Biochemist: The target is a DUF192 domain-containing protein from Gammaproteobacteria: MEIRVLALAMLLLAWQAAGGQNLDRLPQAKGVLAASAGQCVFLDLWLARTREQQLRGLMHVRDVPDAWGMLFVYGREQEIGMWMKNTHVSLDMLFIRADGSIASIATDTRPLSLKTIRSGEPVSRVLELKAGSVKRWGVKPGDRLLSP

The starting minibinder is: MKLFNKKKSPEENIKDFIKLAEENLGDPKKAFAYLTRGLNILANFEVKNEELKKEFEKVADKLIEKQKDNEEIVKEVKDLKEKLDIVFELLKQQ

Co-folded model of the target and the binder:
Amino acid sequence: MEIRVLALAMLLLAWQAAGGQNLDRLPQAKGVLAASAGQCVFLDLWLARTREQQLRGLMHVRDVPDAWGMLFVYGREQEIGMWMKNTHVSLDMLFIRADGSIASIATDTRPLSLKTIRSGEPVSRVLELKAGSVKRWGVKPGDRLLSP
Amino acid sequence: MKLFNKKKSPEENIKDFIKLAEENLGDPKKAFAYLTRGLNILANFEVKNEELKKEFEKVADKLIEKQKDNEEIVKEVKDLKEKLDIVFELLKQQ
């Protein structure tokens, strides 16, 4: 009883404490969003490379600053599904091929939605930005992201 | 903005914009706009040309010297040089 109850309680406590991730502890890098509309947008990026970082994403984040984004880095091109679970800020999502080109864009995602938003084709990265960024910067499919 | 002349390579277009900036050092808004156009082509076409980087930096430095009493322009051009470094660092990682 005692060992099994303690192990379950510790798992429940660890699970409850594992809400959102601390963005300050994520690796950071620079990125350049090179829009064919003649604008290069210089970004600061939080990198989500591990499965745990990717599962948590921007959950419980209260604000995403202009020209910051989260770059989800996957090892291989694959069809990716994203959602807004536990995500309280609306986002623009860019699905990016291994060659750095934007395959598709989802804008103004609905906070807290459990609907899966799919890349529609194999991609190796997803860039999540503050909602409105795509419109503000004139970003379109076929534009390129330079990133790690 | 139009990125380049279709009949010229991206590198030739970048050289043209760097030259236009150099010809307009006394008009800092125009010179800055030409350098910015060159940088945008560099990033969009992923131009890995260190000689063009040096040419860009040389003209940017001339603009800083020409406009040395204009603190806003000097800051903006220094920021543009940092952006050039970011682009080249990212291209090395490709």

Structural biologist: All the structures and binding changes here are computed predictions, not measurements.

Biochemist: What does the binder mutation N40->A do to target engagement?

Structural biologist: Probably little. In helix 2, N40 hydrogen-bonds to the backbone of target G38 and rests against target C40. Alanine only grazes them, so that bond seems dispensable. The starting sequence remains the working design.

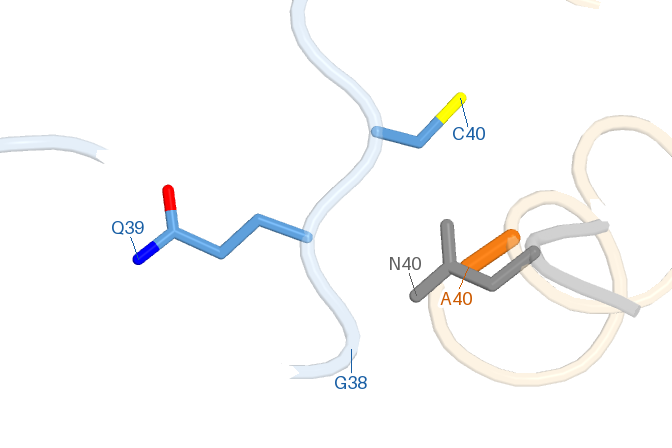
N40->A near target G38, Q39 and C40, with the old side chain gray, the new one orange and target residues blue. Only one of the repeated predictions is pictured each time, with dashes for its possible hydrogen bonds; the text follows the consensus of the predictions, so the two can differ.

Biochemist: Do E46->F, V87->F and L90->P make a better binder?

Structural biologist: No, a far worse one is predicted, with no reliable bound arrangement. Loop residue E46 normally forms a salt bridge with target R144, while in helix 4, V87 meets target F42 and L90 covers target G31, V32, L146 and S147. Proline may disrupt that helix, but its effect isn't isolated.

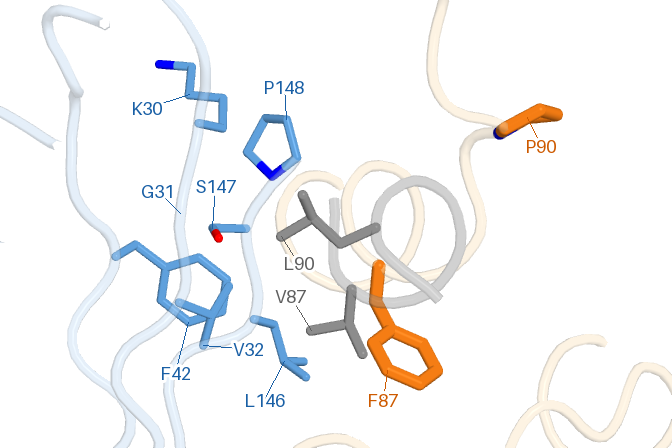
L90->P and V87->F, overlaid on the earlier pose, near target V32, F42 and L146.

Biochemist: Is binding gained or reduced with A43->M?

Structural biologist: Greatly reduced, in the prediction. A43, in helix 2, lightly brushes target A34, C40 and L146. Methionine reaches target C40 and F42, while binder N40 loses its contact with C40. The added bulk may keep the helix from seating closely.

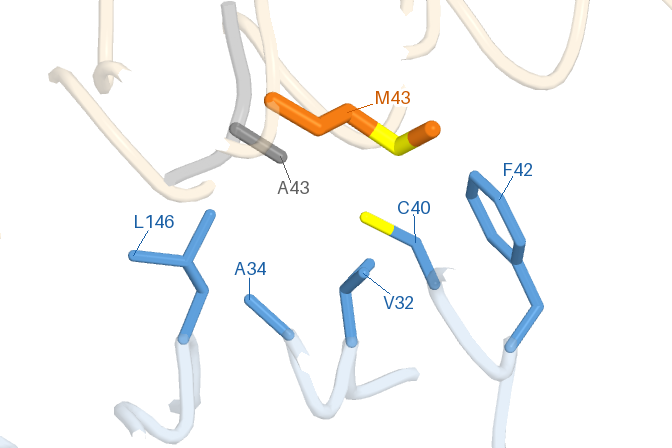
A43->M among target A34, C40, F42 and L146.

Biochemist: Is K83->L predicted to improve on the working design?

Structural biologist: No, it's a large step backward. K83, in helix 4, lies against target F42. Leucine might seem a natural partner for an aromatic ring, yet this design can't be placed with confidence, and the contacts don't explain why.

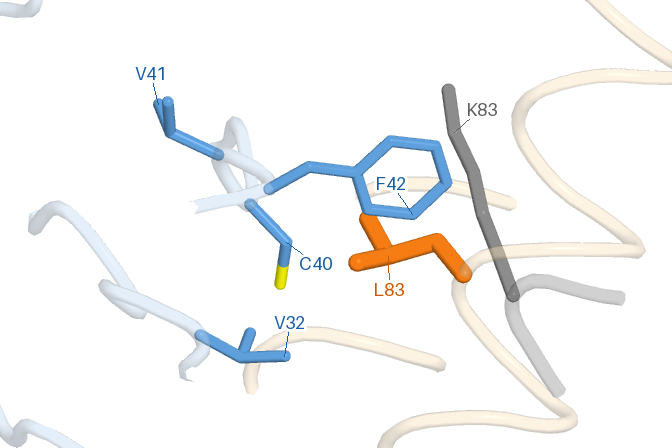
K83->L beside target V32, C40 and F42.

Biochemist: Are K83->N, L90->D and Q93->F deleterious to binding?

Structural biologist: Yes, severely so in the model, which finds no convincing complex. In the working design, these helix 4 residues meet target F42, the patch around V32 and L146, and, faintly, P148, respectively. Burying aspartate's charge in that nonpolar patch is probably costly, though losing K83 could matter too.

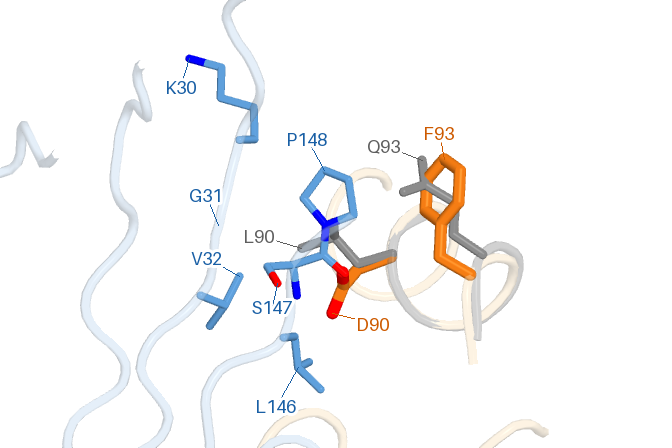
L90->D and Q93->F, overlaid on the earlier pose, near target V32, L146 and P148.

Biochemist: What should N44->Y do to engagement?

Structural biologist: Probably strengthen it. N44, in helix 2, contacts only target A34, whereas tyrosine extends across A34, A35 and S36. Its broad ring plausibly suits these small residues, which leave the backbone accessible. This becomes the working design.

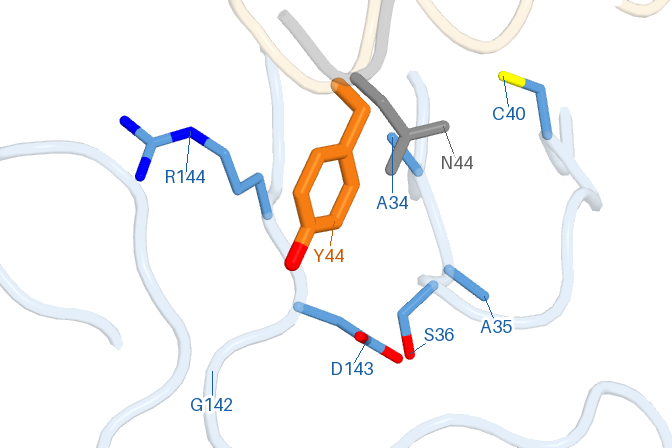
N44->Y beside target A34, A35 and S36.

Biochemist: Does the binder get better with A43->Y, K83->W and L91->Y?

Structural biologist: No, it's predicted to be much worse, and its placement is uncertain. Large aromatics replace A43 near target A34, K83 on target F42, and helix 4's L91 on target L146. Crowding is plausible, but I can't assign it to one site.

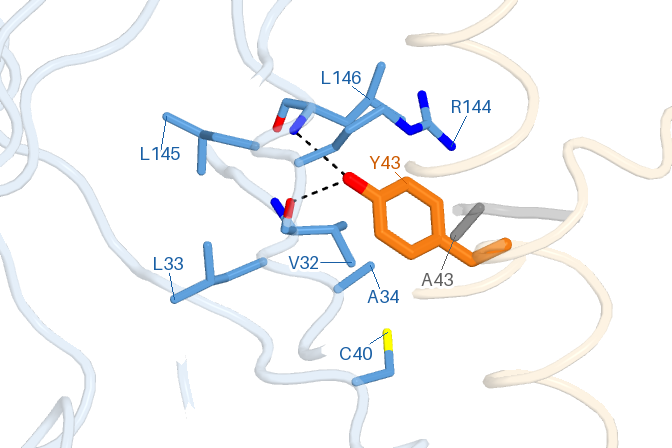
A43->Y among target V32, A34, C40 and L146.

Biochemist: Do we gain or lose binding with M1->A, I86->H and L90->T?

Structural biologist: The predicted loss is large. The binder's first residue lets go of target G38. In helix 4, H86 keeps target F42 and adds K30, plus hydrogen bonds to the target backbone at G31 and L43, while Q93 gains target P148. T90, however, retains only target L146 and S147, giving up K30, G31 and V32. The new polar bonds may not repay the lost leucine packing.

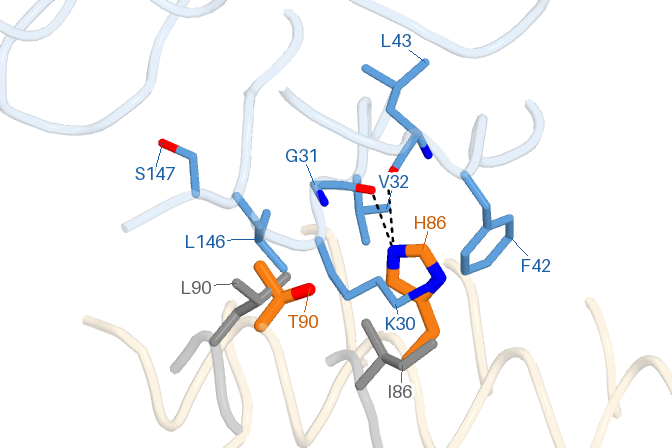
L90->T and I86->H near target K30, G31, F42 and L146.

Biochemist: Would Y44->R, K83->L and Q94->N be an improvement?

Structural biologist: No, a major predicted setback. R44 keeps target A34 and S36 but loses A35, and the shorter N94, at the binder's tail, drops the hydrogen bond to target S147's backbone. L83 touches target V32 as well as F42, while binder V87 shifts from F42 to V32. Binder N40 gains bonds to the target backbone, apparently too little compensation. K83->L is a suspect, given its effect alone.

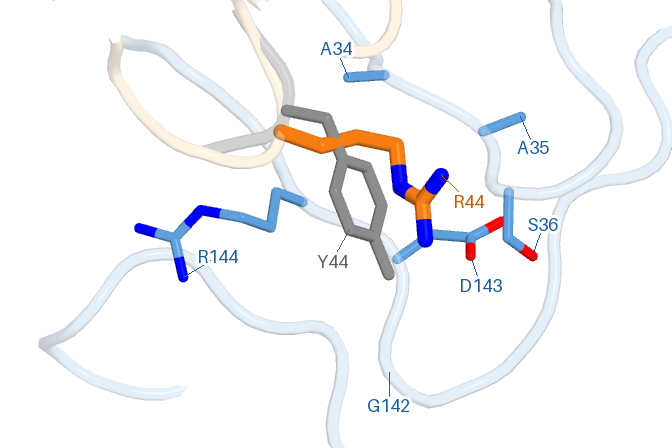
Y44->R beside target A34, A35 and S36.

Biochemist: Is the combination Y44->S, E46->Y and K83->V deleterious?

Structural biologist: Yes, strongly, by prediction. S44 makes a backbone hydrogen bond to target R144 but abandons target A34 through S36. Y46 trades the salt bridge for a bond to target D99's backbone. V83 stays on target F42, though binder V87 leaves it. Lost packing may outweigh the new bonds.

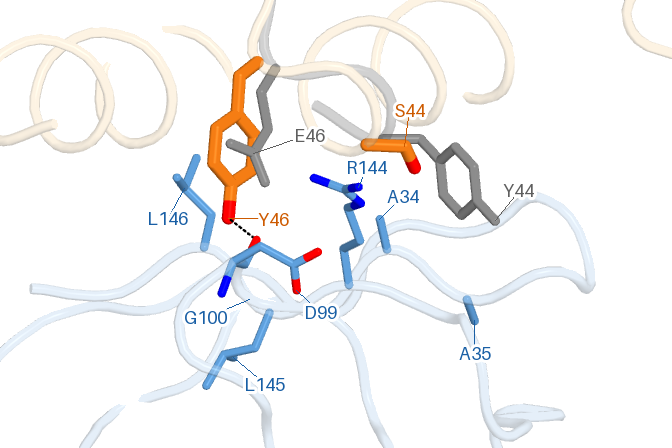
E46->Y and Y44->S near target A34, D99, R144 and L146.

Biochemist: What consequence do you expect from Y44->E alone?

Structural biologist: Probably weaker engagement. Glutamate only skims target A34, S36 and R144, forming no salt bridge with that arginine. This supports the idea that the site rewards a ring's coverage more than a negative charge.

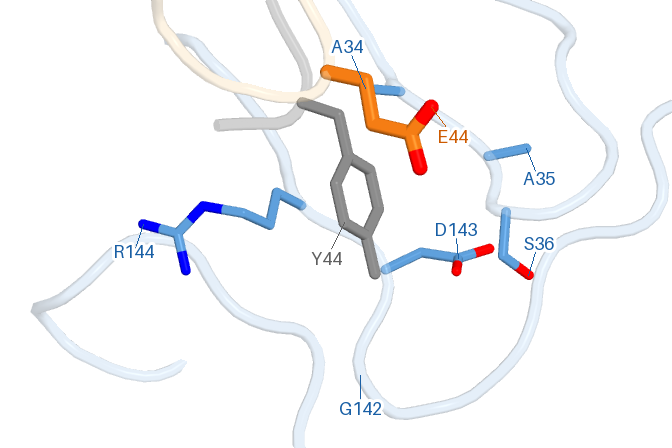
Y44->E near target A34, S36 and R144.

Biochemist: Does N40->R make it a better binder?

Structural biologist: No, it's predicted to be about the same. Arginine preserves the bond to target G38's backbone and the contact with target C40, so its length and charge seem to add nothing. The working design keeps N40.

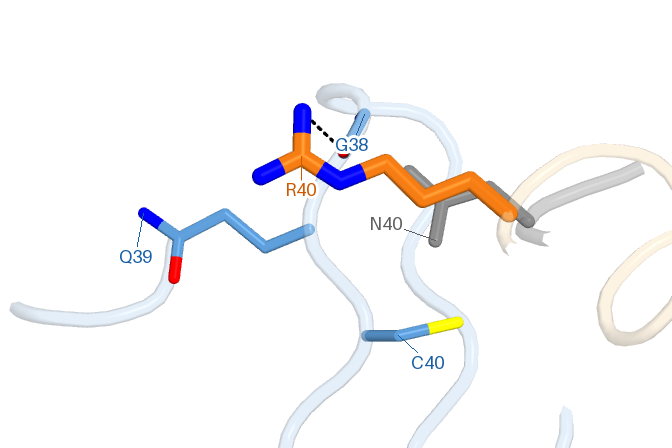
N40->R beside target G38, Q39 and C40.

Biochemist: Is binding gained or reduced with the binder mutations G38->A, N40->A and E46->K?

Structural biologist: Gained, according to the model. A40 loses its hydrogen bond but nestles against target G38 and Q39. K46 gives up the salt bridge, keeps target L146 and bonds to target D99's backbone. Binder L90 exchanges target V32 for P148, and Q94 gains target L146. Binder position 38 makes no lasting contact either way, though alanine may steady helix 2 better than glycine. All three carry forward, with the credit unresolved.

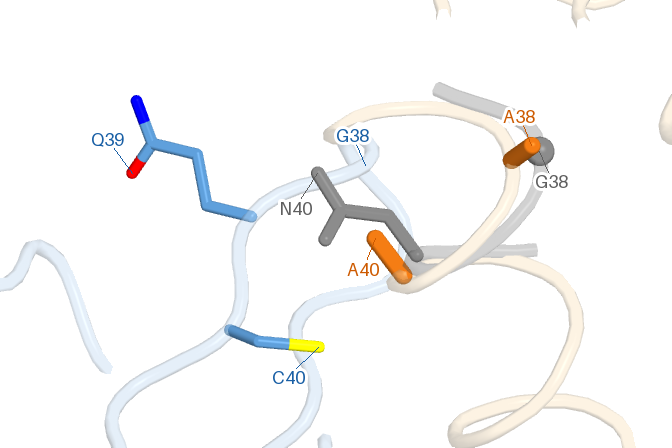
Binder N40->A and G38->A, shown with target G38, Q39 and C40.

Biochemist: Are A43->L, Y44->Q and K46->Q expected to improve on that?

Structural biologist: No, they're expected to set it far back. In the working design, Y44 now also engages target R144 and bonds to target G142's backbone, but glutamine holds nothing consistently. Q46 loses the bond to target D99. L43 presses on target V32, A34, C40 and L146, yet binder L39 and A40 lose their contacts, again suggesting that bulk at 43 props the helix away.

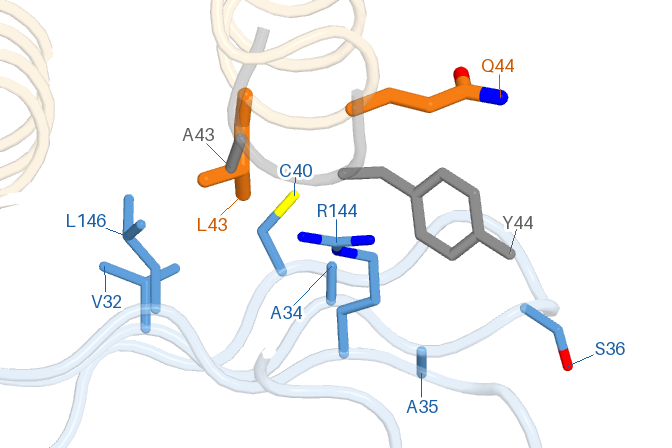
Y44->Q and A43->L near target V32, A34, C40 and R144.

Biochemist: Are F4->Y, N5->D and K6->P deleterious?

Structural biologist: No, they're predicted to be advantageous, and they're kept. None of the original residues in this N-terminal loop has a persistent target contact. Afterward, Y4 just brushes target S36, and I41 in helix 2 settles against that serine. Proline might restrain the loop, but the contacts explain little of the gain.

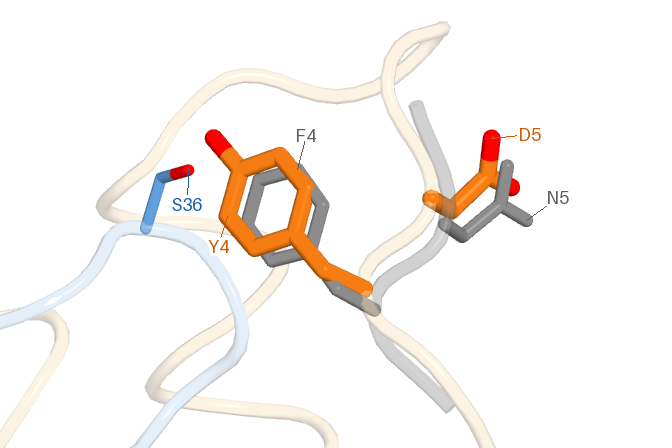
F4->Y and N5->D, shown with target S36.

Biochemist: How would A43->R, K46->A and Q94->D affect engagement?

Structural biologist: Probably weaken it greatly, and no dependable binding geometry emerges. Arginine brings bulk and charge where A43 borders nonpolar target V32, A34 and L146. Alanine can't reproduce K46's side-chain chemistry near target D99, and aspartate may fall short of Q94's reach to target S147. Any of these could contribute.

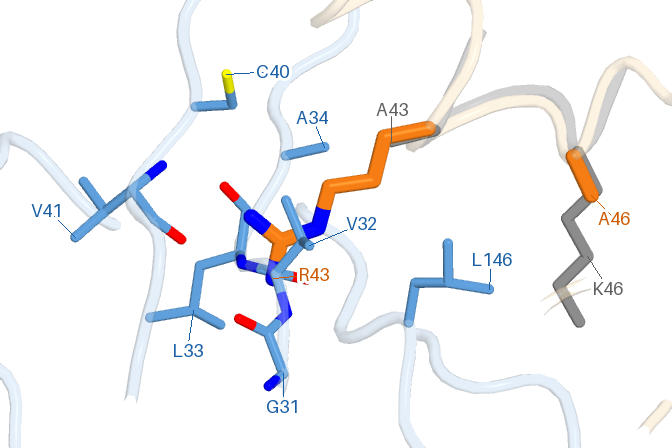
A43->R and K46->A, overlaid on the earlier pose, near target V32, A34 and L146.

Biochemist: Which design is best overall?

Structural biologist: The one carrying F4->Y, N5->D, K6->P, G38->A, N40->A, N44->Y and E46->K. It's predicted to bind far better than the start, with a confidently modelled interface. Its sequence is: MKLYDPKKSPEENIKDFIKLAEENLGDPKKAFAYLTRALAILAYFKVKNEELKKEFEKVADKLIEKQKDNEEIVKEVKDLKEKLDIVFELLKQQ

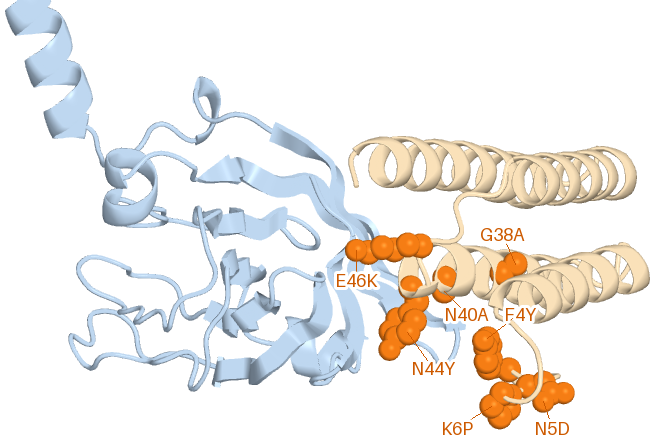
The final complex, with the target pale blue, the binder pale orange and side chains that differ from the start as orange spheres.

Biochemist: So what does this target want from a binder?

Structural biologist: The predictions favor two helices packed against its strands, with hydrogen bonds to its backbone. Tyrosine at binder position 44 is the clearest single gain, covering target A34 through S36 and reaching G142 through R144. Binder L39, K83, I86 and V87 gather around target F42, and leucines at 90 and 91 cover target L146. Lysine at 46 and glutamine at 94 supply bonds to target D99 and S147, and the original salt bridge isn't required.

They also favor keeping alanine at binder position 43 and lysine at 83, while 40 tolerates alanine, asparagine or arginine. Avoid bulk at 43 and losing the ring at 44. Proline or polar residues at 90 look risky too, although that evidence comes only from combined mutations.